# Shaping a nanobody against a DUF1311 protein

The target is a DUF1311 domain-containing protein from Synechococcus sp. HK01-R.

Target sequence: MRQLLIVGALALVPQPAAAQPARIQCPGATTPQMRYCAAKSWEQSDAQLRQKVGKRLMEQWHEATKALCSYAYAPYKDGTIYPQMVVGCDDRLNRALLKEFRRRASP

Starting nanobody, numbered sequentially rather than by an antibody scheme: QVQLQESGGGLVQPGGSLRLSCAASGDVDDIARMGWYRQSPGKQRELVATIFLRAGPFHVYSVKGRFTISRENAKNAWYLQMNSLKPEDTGVYYCHARLLDGRDSWGQGTQVTVSS

In silico complex, binder last:
């Protein structure tokens, strides 16, 4: 009784959705905007994978894709667009794996 | 769950500096990005700067070159160094974390006032 009323109380709800800025138009016109947009796209694909894959496998997937995408784009690591190259690579790998899960569901 | 606690706000003259700190506790390994938002009087809360787990820091144009977001190596604290402060930087600053499962966590806010 007491614990449910306290936990269900008001303190945790305020200010939910109004925190978002004016939207950056993706894919972005400047290098910082393009990096922002690539990172947001990765967050979306990551969230979708988490619905299909358990935490342990997701951790292994994160380590592998980060290492492989950094390796693949290593020639560009001193360039200003390197961060979005790597996260774009991560995002494309996530979406490729999501495609495999869709194929499995509709053989 | 992640809890966030801000510190470092205050009153400062134009041109001055402040350093905001955010301490995170709880499931800190679940954080996908960490950052700072601000809310000026009569306006919506807006992004100031964030660090993406996979892409590093991003600063909005109005603070680029003046503010710097940084992260402690232990992954449980991040900071906003605010230099060359202007009256338009006045507002309540909230630290923010987005978790890998899509949930958001917010601090309670710290007031920054820049007045001549």
């Amino acid at each position: 009784m007491r614990q449910l009323l306290i936990v269900g109380a008001l303190a945790l709800v305020p200010q939910p959705a109004a925190a978002q800025p004016a939207r950056i138009q993706c894919p972005g016109a400047t290098t910082p905007q393009m990096r922002y947009c690539a990172a947001k796209s990765w967050e979306q694909s990551d969230a979708q994978l988490r619905q299909k894959v358990g935490k342990r496998l997701m951790e292994q997937w994160h380590e592998a894709t980060k290492a492989l995408c950094s390796y693949a784009y290593a020639p560009y690591k001193d360039g200003t667009i390197y961060p979005q190259m790597v996260v774009g690579c991560d995002d494309r790998l996530n979406r490729a794996l999501l495609k495999e899960f869709r194929r499995r569901a509709s053989p | 769950q992640v809890q966030l606690q801000e510190s470092g706000g205050g009153l400062v003259q134009p041109g001055g500096s402040l350093r905001l700190s955010c301490a995170a506790s709880g499931d800190v390994d679940d954080i996908a990005r960490m950052g700072w938002y601000r809310q000026s009087p009569g306006k919506q809360r807006e992004l100031v700067a964030t660090i993406f787990l996979r892409a590093g820091p991003f600063h909005v144009y109005s603070v680029k070159g003046r503010f710097t977001i940084s992260r402690e190596n232990a992954k449980n604290a991040w900071y906003l160094q605010m230099n060359s402060l202007k009256p338009e930087d006045t507002g309540v600053y909230y630290c923010h974390a987005r978790l890998l499962d899509g949930r958001d966590s917010w601090g309670q806010g710290t007031q920054v006032t820049v007045s001549s």

Every structure and outcome here is a model's prediction, not an experimental measurement.

## The CDR2 loop and its neighbours

Problem, round 1: What would you expect D30→Q + R54→L to do to the strength of binding?

Solution: Weaken it, by prediction, so the starting design remains the baseline. Binder R54 in CDR2 lies against target W42, K66 and V87, hydrogen-bonds to the H62 backbone and forms a salt bridge with D90. Binder D30 only grazes target K55. The variant has no reliable placement. Leucine cannot make arginine's polar links, which may matter in this baseline.

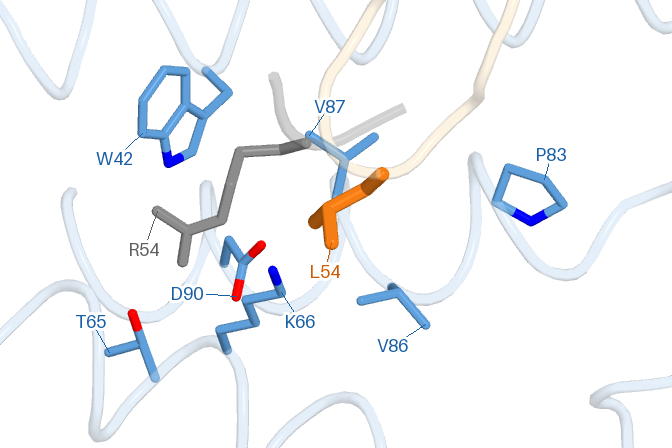
R54→L overlaid on the earlier pose near target W42, K66 and D90, with the old side chain gray, the new one orange and target residues blue. Dashes in these pictures mark polar contacts in a single prediction; only those that persist from model to model count as bonds in the text.

Problem, round 2: The claim is that F52→W + R54→L binds better than the baseline. Agree or disagree?

Solution: Disagree; it is predicted to bind worse. Binder F52 rests on a target helix, across Y36, A39, K40 and E43. Tryptophan may be too bulky there, but binder R54 is also lost, and the variant's position is too uncertain to show what happens.

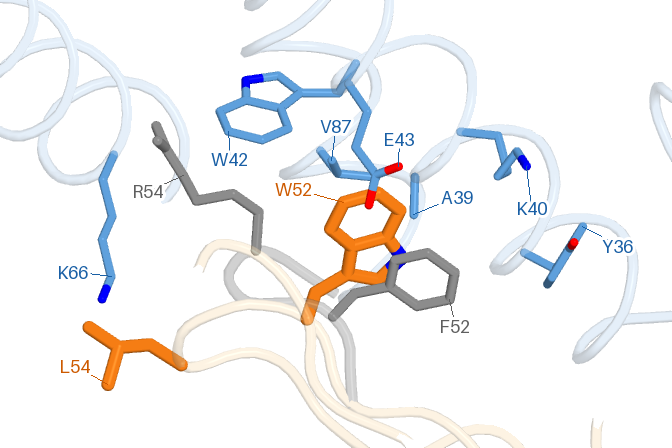
F52→W + R54→L overlaid on the earlier pose, by target Y36, W42 and E43.

Problem, round 3: Does R54→V + A55→G make this a weaker binder?

Solution: Yes, a weaker one in the model, with no settled binding position. Valine gives up the salt bridge to target D90, while glycine removes the methyl group of binder A55, which touches target R35. Shrinking both neighbours may leave the loop too little to hold on with.

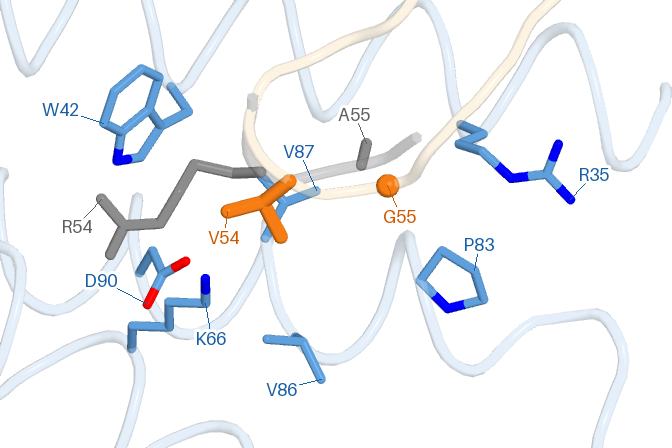
R54→V + A55→G overlaid on the earlier pose, by target R35, W42 and D90.

Problem, round 4: How does R33→S + A55→S compare with the baseline in affinity?

Solution: Its predicted affinity falls short. Binder R33 in CDR1 forms a salt bridge with target E43, although it also sits near the like charge of target K40. Serine cannot supply that bridge, and the second serine adds polarity beside target R35. Either could contribute; the new contacts are unresolved.

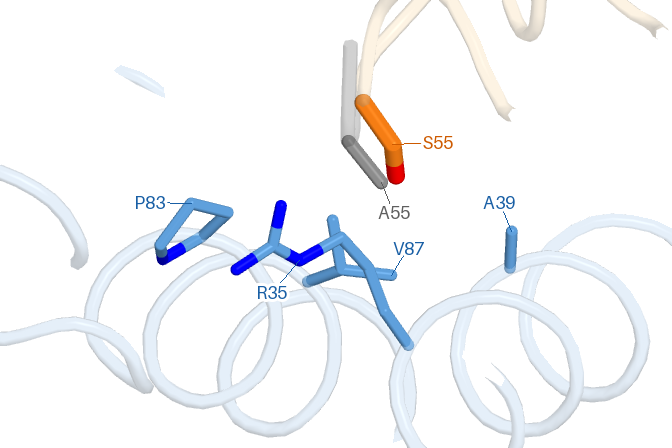
A55→S beside target R35, A39, P83 and V87.

Problem, round 5: How does F52→K + F58→L fare against the target?

Solution: It is computed to fare worse. Binder F52 and F58 both meet target Y36, and F58 also covers target I24 and P32. Both rings are gone, and lysine would bring positive charge near target K40. These are plausible costs, though no dependable complex emerges to confirm them.

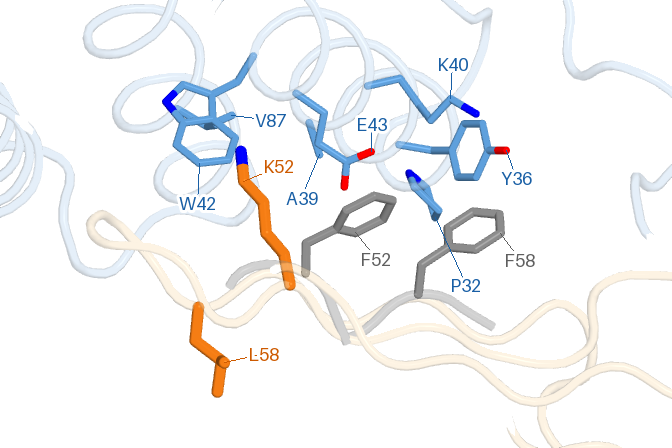
F52→K + F58→L overlaid on the earlier pose, by target P32, Y36 and K40.

## Around target A39, W42 and R50

Problem, round 6: Could A55→L + L100→V cost the binder some of its grip?

Solution: No, the predicted grip tightens greatly, and this becomes the baseline. Binder L55 keeps the contact with target R35 and extends to A39, while V100 in CDR3 meets target R50 as leucine did. The binder shifts, bringing its R98 near the like charge of target K40. Fuller hydrophobic coverage by L55 is a likely benefit, but neither substitution is tested alone.

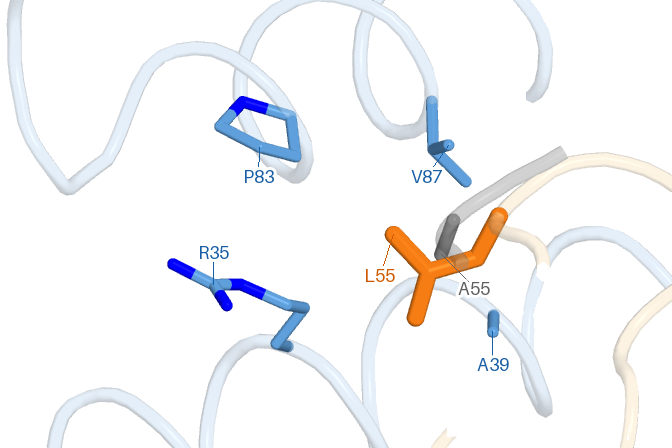
A55→L among target R35, A39, P83 and V87.

Problem, round 7: What, if anything, should L53→R + R54→V do to binding?

Solution: Strengthen it, the model predicts, and both are carried forward. Binder V54 gives up arginine's polar links to target H62, T65 and D90 and sits against A39, W42 and V87. Binder position 53 leaves target W42 and, as arginine, lies near the positive target R50. The pose shifts again: binder L55 gains target A38 and Q84, and binder R98 is no longer close to target K40. Valine at 54 was part of a losing pair in round 3, so its value may depend on its neighbours, perhaps L55.

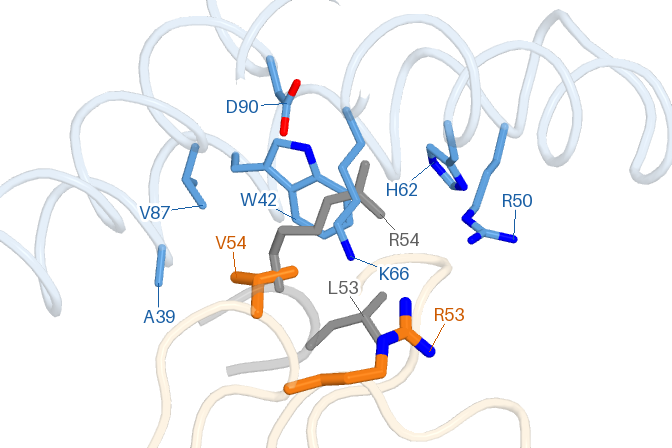
L53→R + R54→V with target A39, W42, R50 and V87.

Problem, round 8: Suppose someone says R33→I + R98→G improves on the baseline. Do you agree?

Solution: Disagree; modelled binding is far worse, and the binder finds no convincing seat. Binder R33 pairs with target E43, which binder R98 only brushes. Removing both positive charges probably leaves that glutamate without a partner.

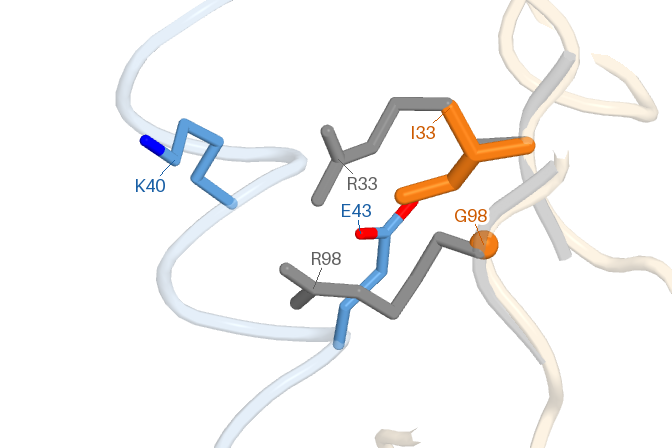
R33→I + R98→G overlaid on the earlier pose, by target K40 and E43.

Problem, round 9: Might M34→V + V100→A make the binder weaker?

Solution: Not weaker; it is predicted to be stronger and becomes the baseline. Binder position 34 has no lasting target contact before or after. Binder A100 still reaches target R50, and binder T50 now meets target Y36. Smaller side chains may let the loops settle differently, but the contacts do not clearly explain the gain.

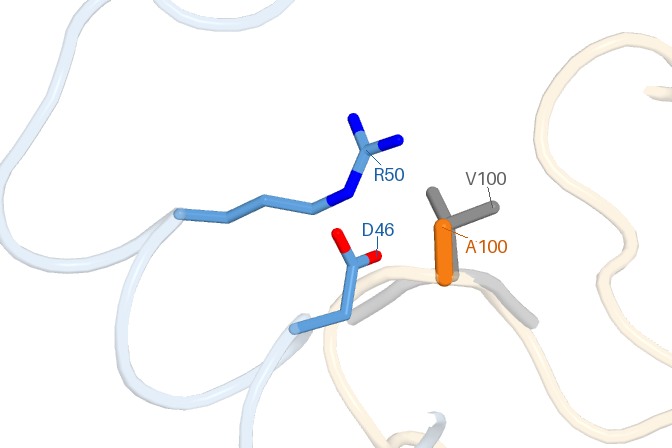
V100→A beside target D46 and R50.

## Around target Y36, E43 and A47

Problem, round 10: How does the affinity of F58→V + D101→L compare with the baseline's?

Solution: It comes out lower in the prediction. Binder F58 spans target I24, P32, Q33 and Y36, whereas valine keeps only Y36. Binder L101 leans on target R50, which aspartate only skimmed, and binder R53 comes near that same positive residue. Two framework contacts also go: binder Y37 with target A19, and the backbone hydrogen bond from binder R45 to target Q20. The lost coverage probably outweighs what leucine adds.

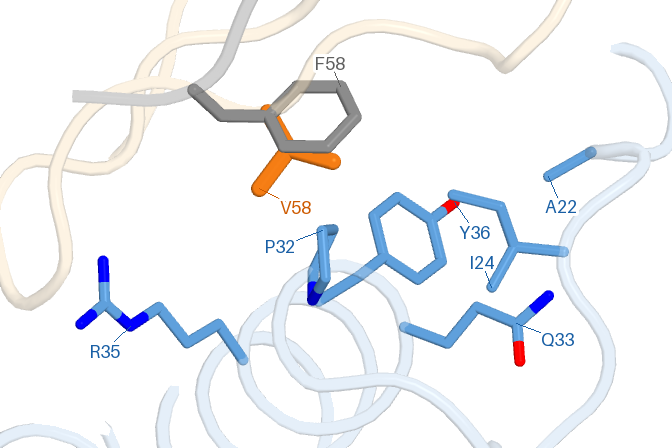
F58→V with target I24, P32, Q33 and Y36.

Problem, round 11: How does A32→S + F52→Y fare?

Solution: Far worse, as computed. Binder A32 touches target E43, and binder F52 lies along the helix from target Y36 to E43. Each substitution adds just a hydroxyl, which can be costly to bury without a hydrogen-bond partner. That remains a guess, since the variant cannot be placed with confidence.

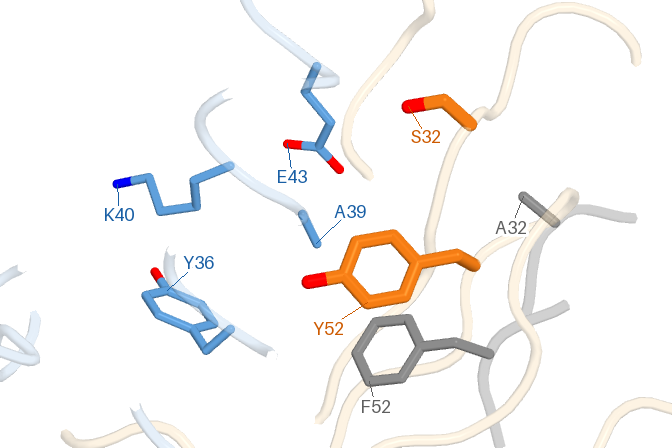
A32→S + F52→Y with target Y36, A39, K40 and E43.

Problem, round 12: Could R33→P + D101→Q loosen the binder's hold?

Solution: Yes, the modelled hold loosens sharply, leaving no well-defined complex. Proline cannot form the salt bridge with target E43 and may also distort CDR1. Binder D101 has only glancing contact with target A47 and R50, so position 33 is the likelier cause.

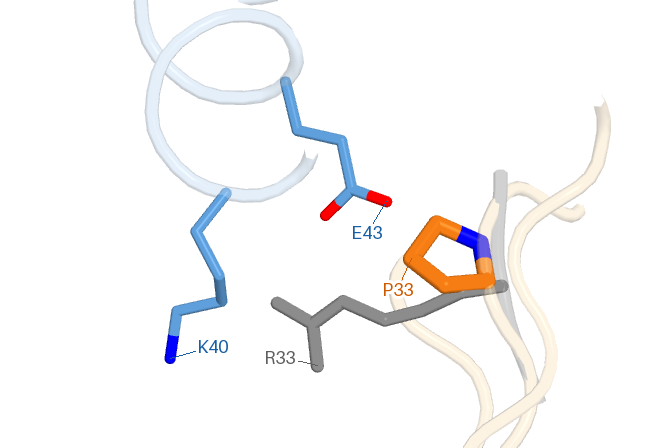
R33→P overlaid on the earlier pose, by target K40 and E43.

Problem, round 13: What effect on binding would you expect from V54→Y + G102→A?

Solution: A large predicted weakening. Binder V54 fits against target A39, W42 and V87, where a rigid tyrosine ring may lack room. Binder G102 hardly reaches target A47, but glycine could allow a loop shape that alanine resists. The variant's geometry is too doubtful to decide.

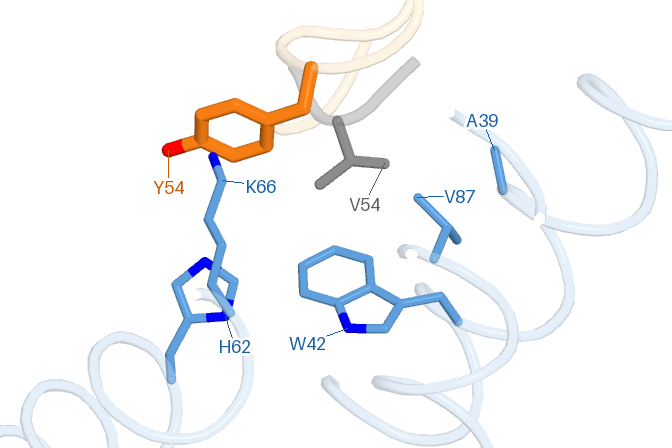
V54→Y among target A39, W42, H62 and V87.

Problem, round 14: The claim is that F52→Y + G102→S beats the baseline. Agree or disagree?

Solution: Disagree; it is expected to bind far worse, and its placement is uncertain. Tyrosine at binder position 52 now loses with two different partners, suggesting that the surface around target Y36 and A39 disfavours the hydroxyl. Losing binder G102 again may add to the cost.

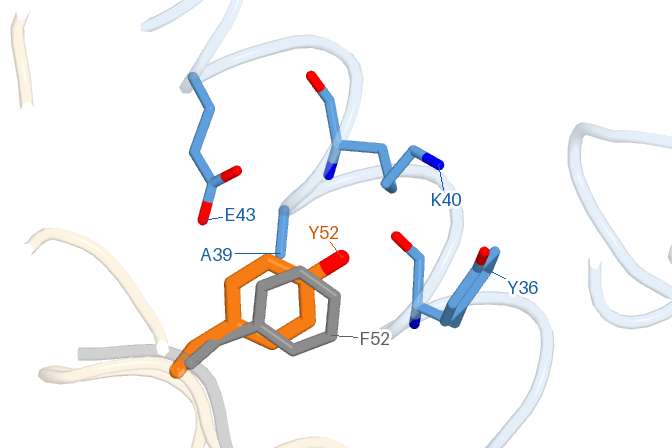
F52→Y overlaid on the earlier pose, by target Y36, A39, K40 and E43.

Problem, round 15: Is R33→T + F52→L a weaker binder of the target?

Solution: Yes, much weaker by prediction, with no clear docking position. Binder R33 and F52 converge on target E43, one by charge and the other by close packing. Threonine is short and neutral, and leucine lacks a flat ring, so both kinds of contact probably suffer.

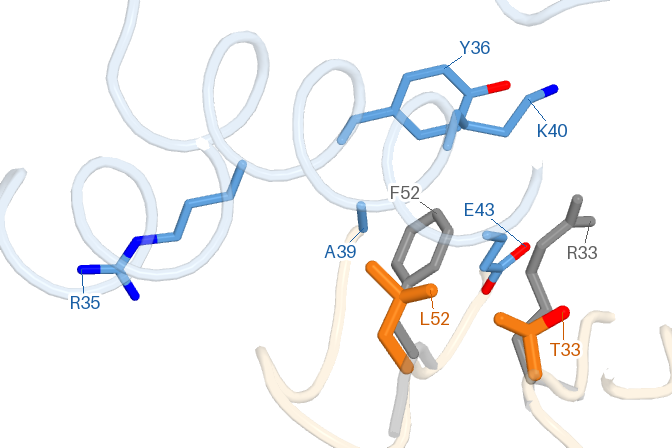
R33→T + F52→L overlaid on the earlier pose, by target Y36, K40 and E43.

## CDR2 along the target's helices

Problem, round 16: Where does L55→D + D101→E stand against the baseline in affinity?

Solution: Far below it, the model predicts. Binder L55 now nestles among target R35, A38, A39, P83, Q84 and V87. Aspartate would put a charge on this largely nonpolar patch, a likelier problem than the conservative change at binder position 101. The new contacts cannot be read reliably.

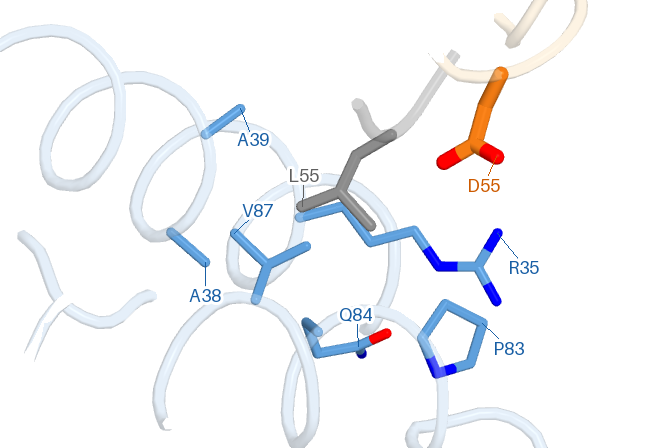
L55→D overlaid on the earlier pose, by target R35, A39, P83 and V87.

Problem, round 17: How does T50→V + F52→L fare beside the baseline?

Solution: Its computed binding is far worse. Binder V50 still touches target Y36, but binder L52 keeps only target Y36 and A39, losing K40 and E43. Elsewhere, binder L47 gains target Y36, binder R53 approaches the like charge of target R50, and binder R33 is no longer near target K40. Leucine's smaller footprint is a plausible cause, though it is not isolated.

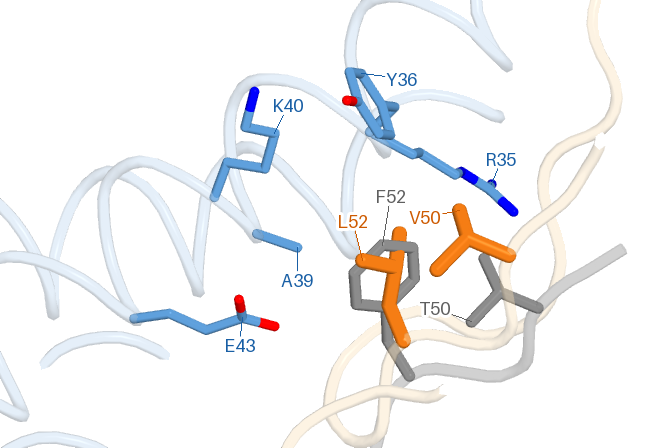
T50→V + F52→L with target Y36, A39, K40 and E43.

Problem, round 18: Could F52→M + V54→F take away some grip?

Solution: Yes, much of the predicted grip goes, and no trustworthy arrangement remains. Flexible methionine replaces the ring beside target Y36, while phenylalanine brings bulk toward target W42 and V87. The pair stays hydrophobic, which suggests that shape matters as well as oiliness.

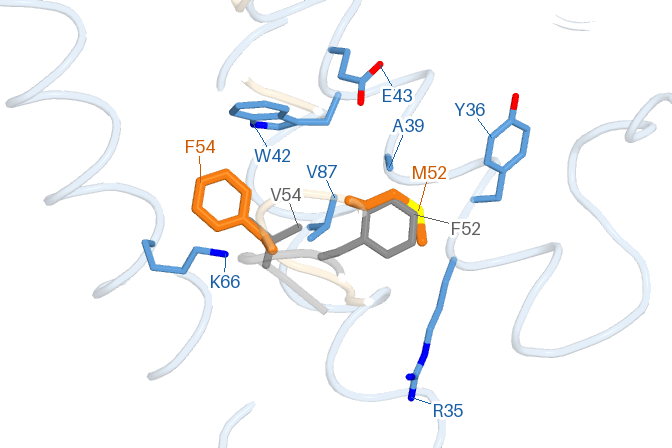
F52→M + V54→F with target Y36, A39, W42 and V87.

Problem, round 19: What would L55→A + F58→L do to the strength of binding?

Solution: Weaken it greatly, according to the model. Alanine would withdraw from the patch between target R35 and V87, and leucine would probably cover less of target I24, P32, Q33 and Y36. Lost packing is a reasonable inference, although the variant's own contacts are undetermined.

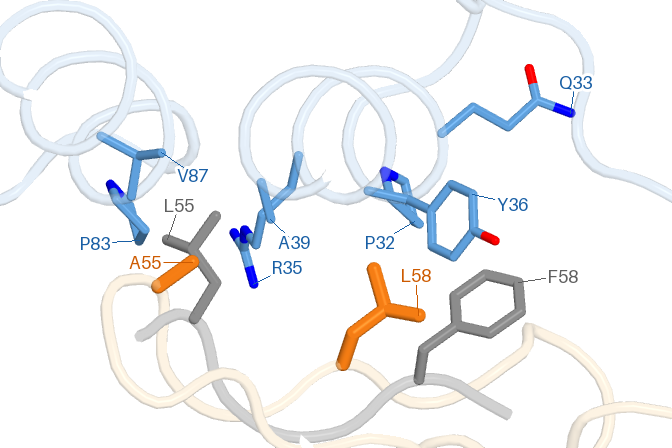
L55→A + F58→L with target P32, R35, Y36 and V87.

## The whole interface

The best design comes from round 9 and is predicted to bind far better than the start. It carries M34→V + L53→R + R54→V + A55→L + L100→A.

Final sequence: QVQLQESGGGLVQPGGSLRLSCAASGDVDDIARVGWYRQSPGKQRELVATIFRVLGPFHVYSVKGRFTISRENAKNAWYLQMNSLKPEDTGVYYCHARLADGRDSWGQGTQVTVSS

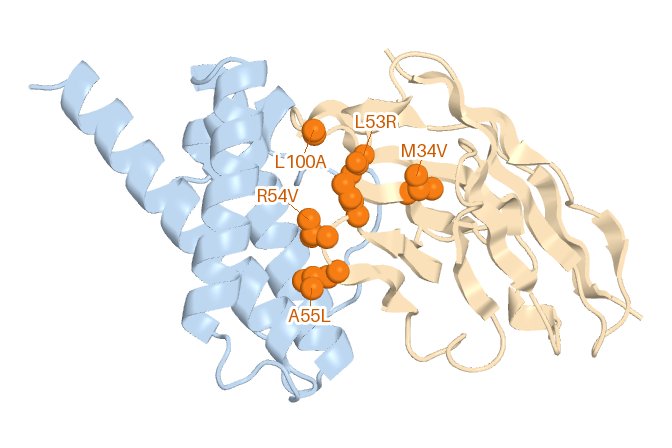
The final complex, with the target pale blue, the binder pale orange and side chains that differ from the start as orange spheres.

The predictions favour a hydrophobic CDR2 face fitted to the target's helices. Phenylalanines at binder positions 52 and 58 share target Y36, leucine at 55 lies between target R35 and V87, and, alongside that leucine, a compact valine at 54 meets target W42. They also favour keeping binder R33 paired with target E43. Alanine at binder position 100 suffices beside target R50, while the binder's framework residues Y37, R45 and W106 hold the target loop at A19 and Q20.

Because the substitutions come in pairs, each warning is an inference. The predictions argue against replacing either phenylalanine, even with tyrosine at 52, removing the charge at 33, putting an aromatic ring at 54, making 55 small or charged, and possibly giving up glycine at 102.